The starting design was a nanobody modelled against a GNAT family acetyltransferase from Cohnella.

Target: MEHVTTDSWDEALWTEADVIYREAFPEHGRKSEAIVRRMFERGLCTLHVWRMQNEAAAMALTAFDDRSEVLIVDYIAVRRSRQGRGIGRSCVLQLRDWAVGAKPECRGIVIEVEAEETDENAKRIRFWQSAGFRLTEYVHVYIWVPETYRAMSLGFDAAIPLADDGRELFKAITRYHERAYRKTKDGGKV

Starting design, numbered sequentially along the chain: QVQLQESGGGLVQAGGSLRLTCALSERISSSGVLGWFRQPPGKEREFVASLALDNDYKHYTDSVKGRFTISRDNAENTLYLQMNSLKTEDTAVYYCAASDIAAYSAGDGYVYWGQGTQVTVSS

Predicted starting complex, target first:
């Protein structure tokens, strides 16, 4: 698979990703295009597209948190017509390799998963565990939605471990969300 | 500072309807969120409904789904809660809330709160 990335708004690349983005994430569970475009204008994120036979097969939207030195994967999805072929795991492994190479200071990857105990959520957790991610215990509550979340993480170096405490991992996740939704550009103050 | 003022509360018999209104003193971010919370007698304030401004998506707590509807004026200065098929357990002080930061936790959020309006549902 060809792995293409951009740190700037690229209309054509976004158009490829958006098909998969809208297919995979319901409107209540995704950031609008206006928000995503603003994130690129502020230098907050990287768009990833994986292509097979010149067609977009998968997408991801990631953000690096420089305070904790972790990569947050906000969205990752495989085109529905290509699911069930191991593409998702290959994309996670390529994303890990990309993060190690492109971000020398990056200590690992952090994601959030829905905490409700359902068969589908358990399946998602097992998928990430098969890629080496660890599930943390802390359950995070967002005030404006009924869904709750837990963090999962993959550390790159056992000598410099990521926090085992999901509350600490959510500090990075919530910084990302705050910066993404903020009206005005953050001047980089922490 | 955004100021929020609720109105439309009162006494209503079970099965009845009320419409709550929240006037905001100024617009909030188009990436923000508006919502309704309630505090039943002797209990903690709890989530009722929210409305995300970037995509107009609505969330409801399970106990009000199908009975309550959150909505707003397109000018983003007025928030509504239409409450139908009211039950005695809906008795509470109802608060409107707003934030410029939709995806933030309550503990870290810059949430503007109204003063509250009493809703009493009699059997």
């Amino acid at each position: 698979m060809e792995h293409v990335t951009t740190d700037s708004w690229d209309e054509a690349l976004w158009t490829e990703a958006d098909v998969i983005y809208r297919e995979a994430f319901p409107e209540h569970g995704r950031k609008s295009e206006a928000i995503v475009r603003r994130m690129f204008e502020r230098g907050l994120c990287t768009l990833h597209v994986w292509r097979m036979q010149n067609e977009a097969a998968a997408m991801a939207l990631t953000a690096f948190d420089d305070r904790s030195e972790v990569l947050i994967v906000d969205y990752i999805a495989v085109r529905r017509s290509r699911q069930g072929r191991g593409i998702g795991r290959s994309c996670v492994l390529q994303l890990r390799d990309w993060a190690v190479g492109a971000k020398p200071e990056c200590r690992g990857i952090v994601i959030e998963v829905e905490a409700e105990e359902t068969d589908e959520n358990a399946k998602r957790i097992r998928f990430w565990q098969s890629a080496g991610f660890r599930l943390t215990e802390y359950v995070h509550v967002y005030i404006w939605v009924p869904e709750t979340y837990r963090a999962m993480s993959l550390g790159f170096d056992a000598a410099i471990p990521l926090a085992d405490d999901g509350r600490e991992l959510f500090k990075a996740i919530t910084r990302y969300h705050e910066r993404a939704y903020r009206k005005t550009k953050d001047g980089g103050k922490v | 500072q955004v100021q929020l003022q609720e109105s439309g509360g009162g006494l209503v018999q079970a099965g009845g309807s009320l419409r709550l209104t929240c006037a905001l003193s100024e617009r909030i971010s188009s990436s923000g969120v508006l919502g309704w919370f309630r505090q039943p007698p002797g209990k903690e304030r709890e989530f009722v409904a929210s409305l995300a401004l970037d995509n107009d998506y609505k969330h409801y707590t399970d106990s009000v789904k199908g009975r309550f509807t959150i909505s707003r004026d397109n000018a983003e200065n007025t928030l509504y809660l239409q409450m139908n098929s009211l039950k005695t357990e809906d008795t509470a002080v109802y608060y409107c809330a707003a934030s410029d930061i939709a995806a933030y936790s309550a503990g870290d959020g810059y949430v503007y709160w109204g003063q509250g309006t009493q809703v009493t549902v009699s059997s």

The binder gathered around target loop residue Trp144, using its CDR loops and framework residues Phe37 and Phe47. CDR2 also met the target's His28 loop, while CDR3 lay against the helix bearing target Tyr181. All structures and binding changes were computed by a prediction model, not measured.

Trial 1 changed serine 29 to glutamate and alanine 97 to arginine, in CDR1 and CDR3, where they had touched target Lys183 and Trp144 respectively. Under these substitutions, predicted affinity fell. No reliable pose emerged; arginine may have been too large beside the tryptophan.

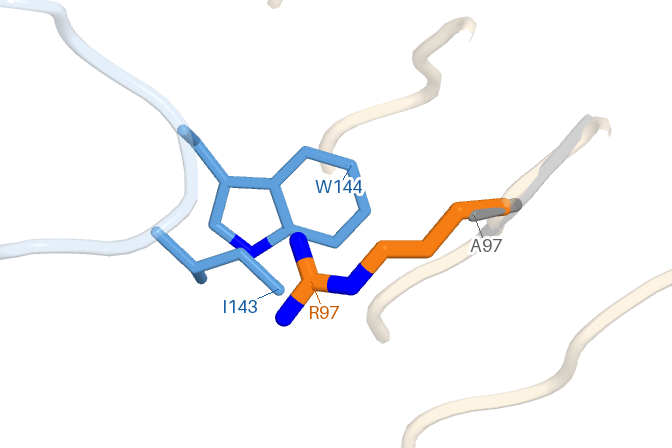
Alanine 97 to arginine near target Ile143 and Trp144, with the old side chain gray, the new orange and target residues blue. Throughout, dashed lines are the polar contacts of just the one model drawn; the text counts only contacts that most of the models share.

Trial 2 changed serine 31 to glutamine and serine 99 to leucine. Ser31 had hydrogen-bonded to target Arg38 and the Tyr181 backbone; Ser99 had contacted target Trp144. The pair yielded a binder predicted to grip less firmly. Its placement was uncertain, but leucine may have crowded the tryptophan.

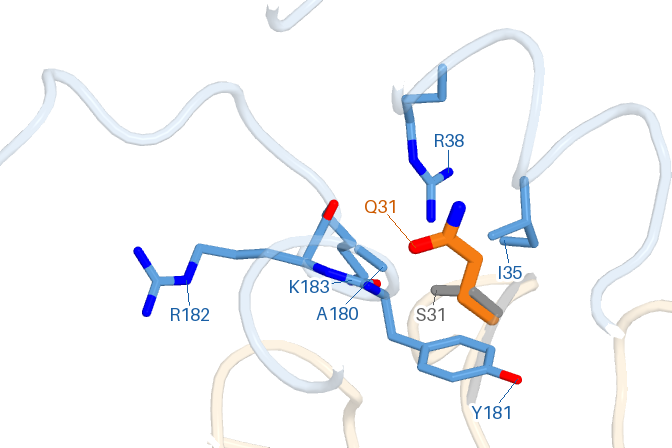
Serine 31 to glutamine near target Arg38 and Tyr181.

Trial 3 combined serine 31 to glutamine, again removing those hydrogen bonds, with alanine 52 to phenylalanine at a CDR2 position lacking steady contact. The prediction favored complex formation, and this became the working design. Gln31 only grazed target Ile35 and Arg38, but Phe52 met target Trp144, plausibly adding aromatic packing. Binder Tyr104 gained contact with target Tyr142, while binder Asp54 lost its hydrogen bond to target Ser32.

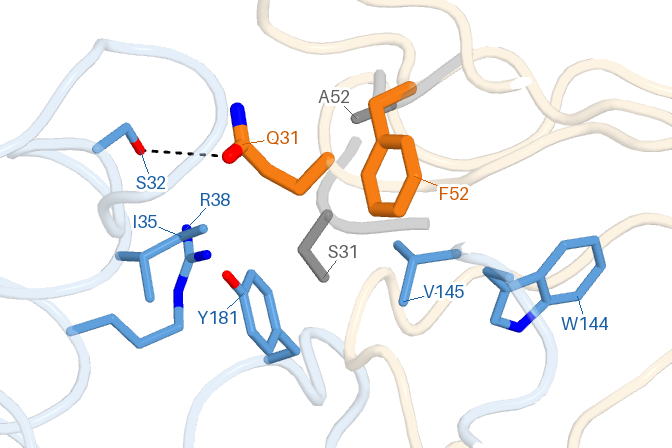
Serine 31 to glutamine and alanine 52 to phenylalanine, with target Ile35, Arg38 and Trp144.

Trial 4 changed glycine 35 to phenylalanine and alanine 103 to isoleucine. Both had brushed target Trp144, and Ala103 also target Glu178. With these introduced, predicted binding was greatly weakened. No pose could be trusted, though a ring replacing glycine could have obstructed the tryptophan.

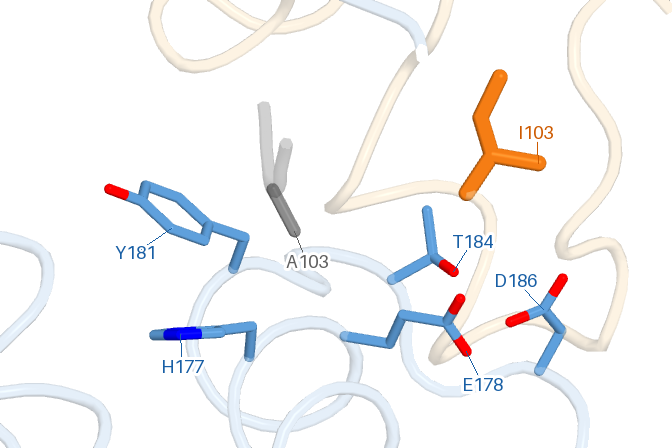
Alanine 103 to isoleucine near target His177, Glu178 and Tyr181.

Trial 5 changed valine 33 to alanine and isoleucine 101 to leucine. Val33 had rested on target Trp144, and Ile101 had skimmed target Glu178 and Arg182. Predicted affinity held steady, and neither substitution was kept. Ala33 still reached the tryptophan and Leu101 met target Tyr181, suggesting some tolerance for modest nonpolar exchanges.

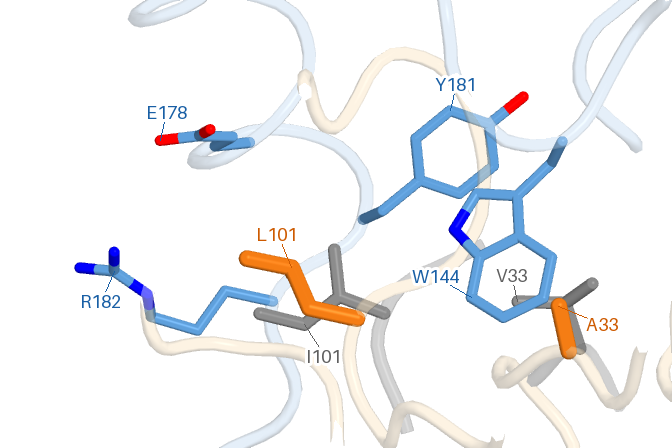
Valine 33 to alanine and isoleucine 101 to leucine, with target Trp144 and Tyr181.

Trial 6 changed serine 29 to threonine and alanine 106 to valine, at light contacts with target Lys183 and Ile143 respectively. The resulting binder was predicted to grip far less firmly. The pose was unresolved, and such slight earlier contacts did not explain the loss.

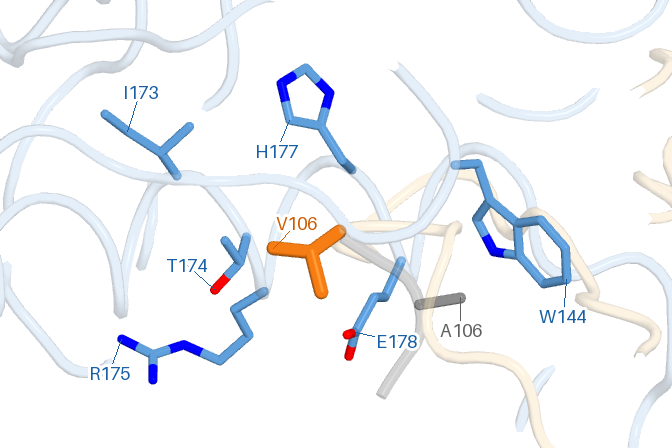
Alanine 106 to valine near target Thr174 and His177.

Trial 7 changed alanine 103 to valine and tyrosine 104 to glutamate. Ala103 had grazed target Trp144 and Glu178, while Tyr104 had lain against target Tyr142. The pair was predicted to strongly disfavor complex formation. No dependable pose was found; a branched side chain at 103 or an acid against the aromatic ring might have been responsible.

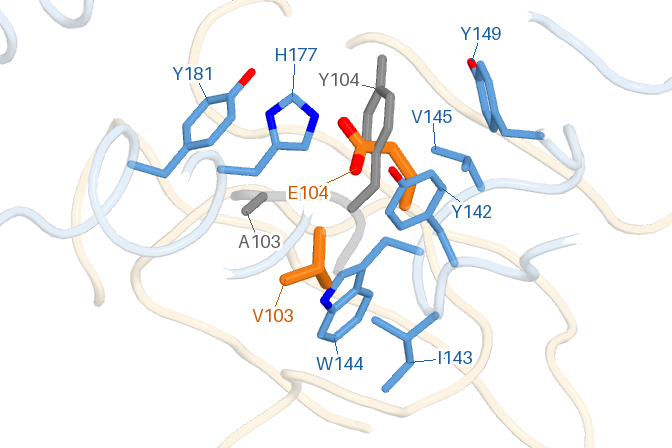
Alanine 103 to valine and tyrosine 104 to glutamate, with target Tyr142 and His177.

Trial 8 changed aspartate 54 to valine and tyrosine 57 to arginine in CDR2. Asp54 had brushed target Ser32 and Ile35, and Tyr57 had leaned on target His28. When both entered the working design, modelled binding weakened. The pose was uncertain, but losing the ring against histidine was a plausible cost.

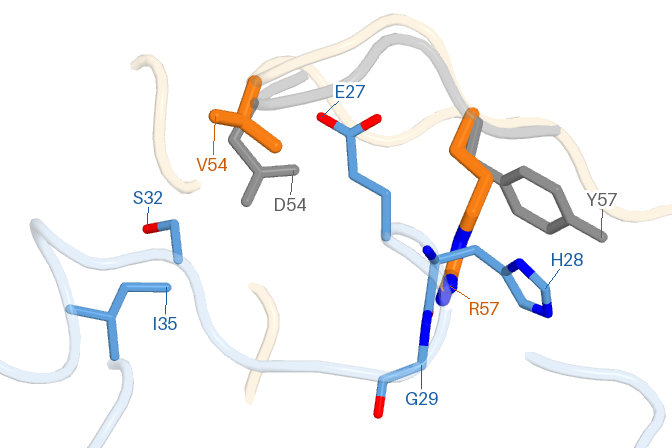
Aspartate 54 to valine and tyrosine 57 to arginine, with target His28, Ser32 and Ile35.

Trial 9 changed glycine 35 to threonine, at the edge of target Trp144, and tyrosine 104 to leucine, against target Tyr142. Under this pair, predicted affinity dropped sharply, with no reliable pose. As in trial 4, position 35 may have lacked room for a side chain.

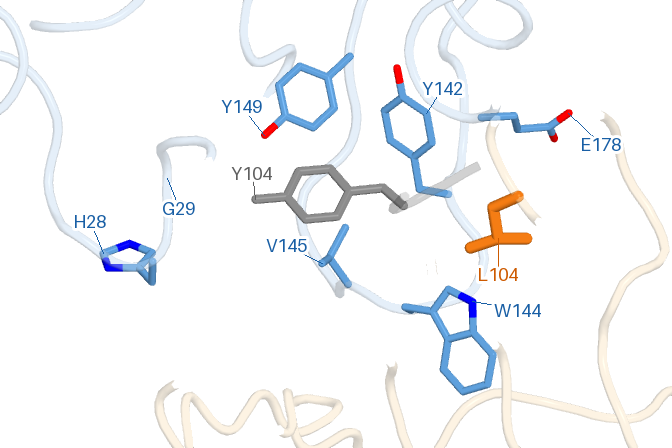
Tyrosine 104 to leucine near target Tyr142 and Val145.

Trial 10 paired alanine 102 to valine with tyrosine 104 to leucine, at contacts with target Tyr181 and Tyr142 respectively. This yielded a binder expected to grip more firmly, and it became the working design. Val102 stayed against target Tyr181, perhaps covering more of the ring, and Leu104 formed a backbone-to-backbone hydrogen bond with target Ile143. Leucine's acceptance here pointed to Thr35 as the liability in trial 9.

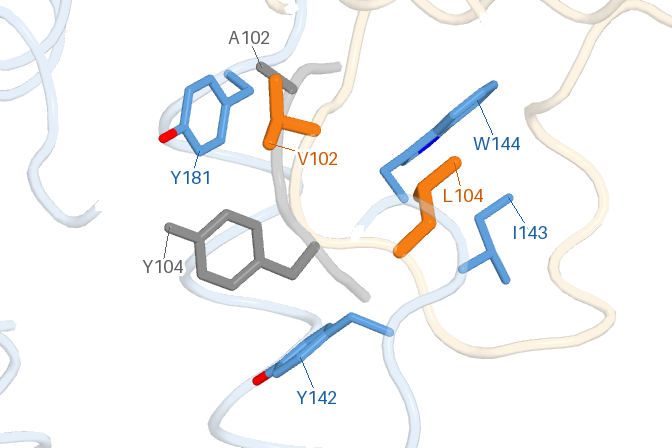
Alanine 102 to valine and tyrosine 104 to leucine, with target Tyr142, Ile143 and Tyr181.

Trial 11 changed serine 50 to tyrosine and leucine 104 to tryptophan. Ser50 had touched target Trp144 and hydrogen-bonded to its backbone; Leu104 had bonded to the target Ile143 backbone. The prediction heavily disfavored complex formation and gave no trustworthy pose. Either larger ring could have disrupted these close-range bonds.

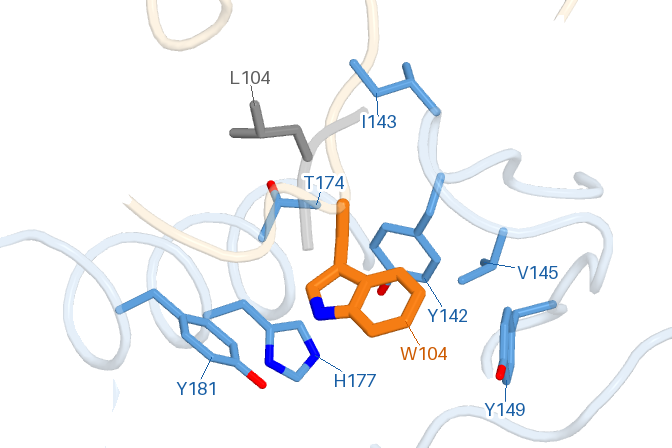
Leucine 104 to tryptophan near target Tyr142 and Ile143.

Trial 12 changed alanine 103 to lysine and tyrosine 110 to histidine in CDR3. Ala103 had contacted target Tyr142 and His177, while Tyr110 had touched target Glu178 and hydrogen-bonded to target Arg182. With these introduced, predicted binding improved greatly, and both joined the working design. Lys103 kept alanine's contacts and added target Tyr181, whereas His110 merely grazed target Glu178. Lysine's flexible chain may have suited the surrounding rings, although neither substitution was tested alone.

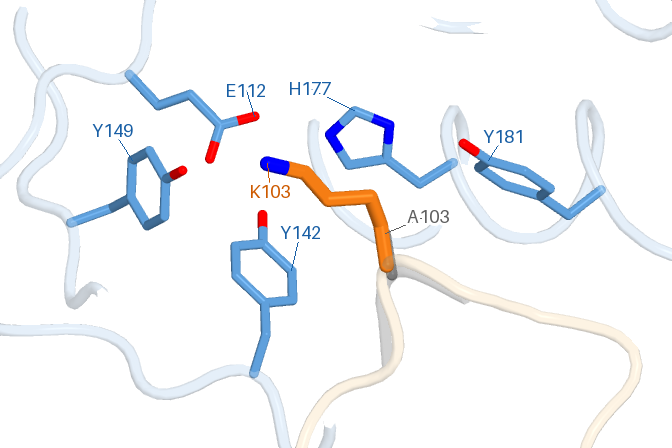
Alanine 103 to lysine among target Tyr142, His177 and Tyr181.

Trial 13 changed isoleucine 101 to arginine and lysine 103 to arginine. Ile101 had contacted target Glu178 and Tyr181 and hydrogen-bonded through its backbone to target Trp144; Lys103 had sat among target Tyr142, His177 and Tyr181. Predicted affinity fell steeply. Arg101 and Arg103 formed salt bridges with target Glu178 and Glu112 respectively, but Arg101 left target Tyr181 and approached the like-charged target Arg182. Binder Gln31 also lost target Ser32 and Ile35. Repulsion and lost contacts may have outweighed the bridges.

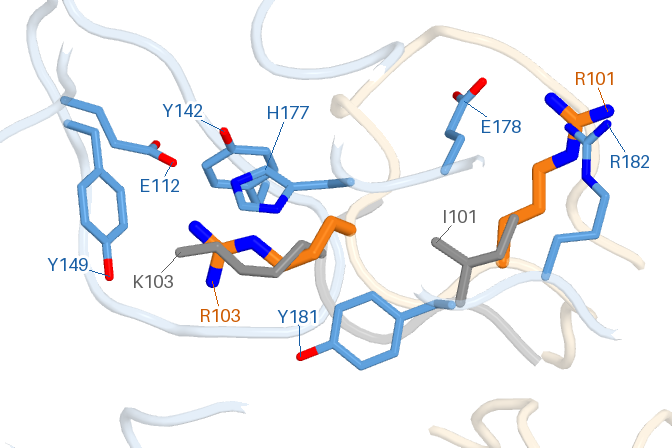
Isoleucine 101 to arginine and lysine 103 to arginine, with target Glu112, Glu178 and Arg182.

Trial 14 changed glutamine 31 to tryptophan and aspartate 100 to phenylalanine. Gln31 had hydrogen-bonded to target Ser32 and touched target Ala34 and Ile35; Asp100 had rested on target Lys183. The resulting binder was predicted to grip much less firmly. Trp31 only brushed target Lys183, Phe100 met target Val190, and binder Ile101 lost target Tyr181. The rings seemed poor replacements for polar groups, even though binder Asp54 took over the bond to target Ser32.

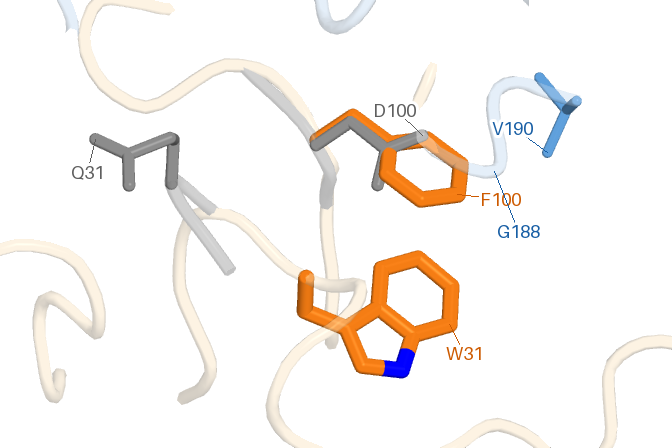
Glutamine 31 to tryptophan and aspartate 100 to phenylalanine, with target Gly188 and Val190.

Trial 15 changed serine 29 to threonine, against target Lys183, and leucine 104 to arginine, at the backbone bond with target Ile143. The pair was predicted to strongly disfavor complex formation. Thr29 kept its contact, and Arg104 formed salt bridges with target Asp74 and Glu112. However, the backbone bond vanished and binder Lys103 left target Tyr142 and His177, suggesting that arginine had displaced its neighbor.

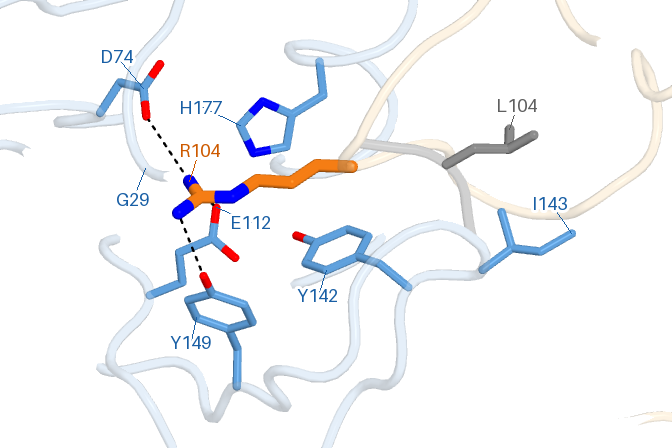
Leucine 104 to arginine near target Asp74, Glu112 and Ile143.

Trial 16 changed isoleucine 28 to leucine and phenylalanine 52 to tryptophan. Ile28 had skimmed target Lys183, and Phe52 by then lay against target Val145. When these were introduced, modelled binding weakened greatly. Leu28 made no steady contact, and Trp52 shifted to target His28, perhaps being too large for phenylalanine's place.

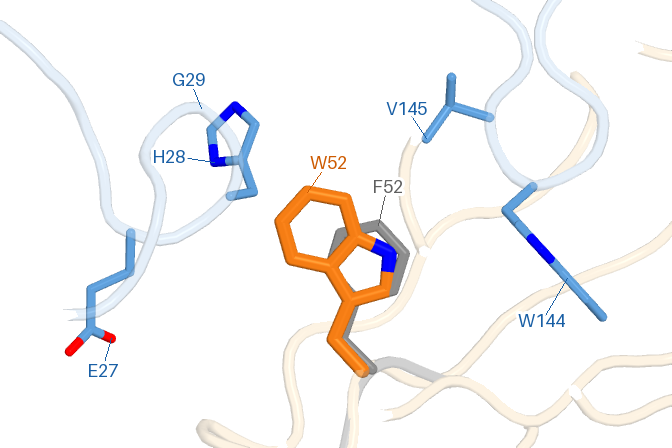
Phenylalanine 52 to tryptophan near target His28 and Val145.

The best design came from trial 12, carrying Gln31, Phe52, Val102, Lys103, Leu104 and His110. It had a confidently modelled interface and was predicted to bind far better than the start.

Final design: QVQLQESGGGLVQAGGSLRLTCALSERISSQGVLGWFRQPPGKEREFVASLFLDNDYKHYTDSVKGRFTISRDNAENTLYLQMNSLKTEDTAVYYCAASDIVKLSAGDGHVYWGQGTQVTVSS

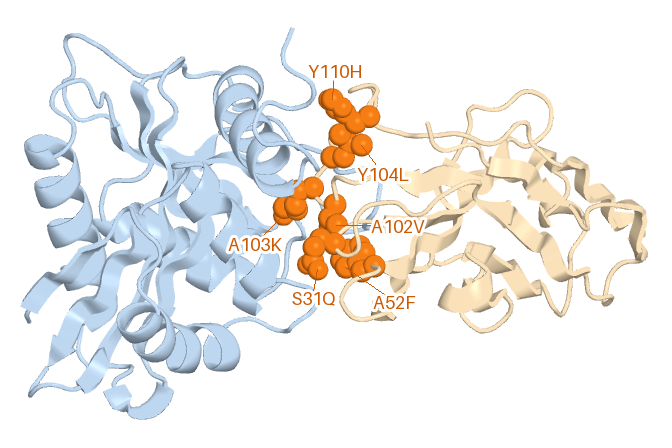
The final complex, with the target pale blue, the binder pale orange and substituted side chains as orange spheres.

The predictions favored enclosing target Trp144 with compact binder residues (Val33, Gly35, Ser50, Ala97 and Ser99), backed by Phe37 and Phe47. In CDR2, they favored Phe52 against target Val145 and Tyr57 against target His28; in CDR1, a polar Gln31 beside target Ser32. CDR3 fared best with aliphatic residues at 101 and 102 against target Tyr181, lysine at 103 among the target's rings, and leucine at 104 with its backbone bonded to target Ile143.

Because substitutions came in pairs, individual preferences remained inferences. The predictions argued against enlarging the small residues around target Trp144, against tryptophan at binder positions 31, 52 or 104, and against arginines that gained salt bridges at the expense of existing packing or backbone bonds.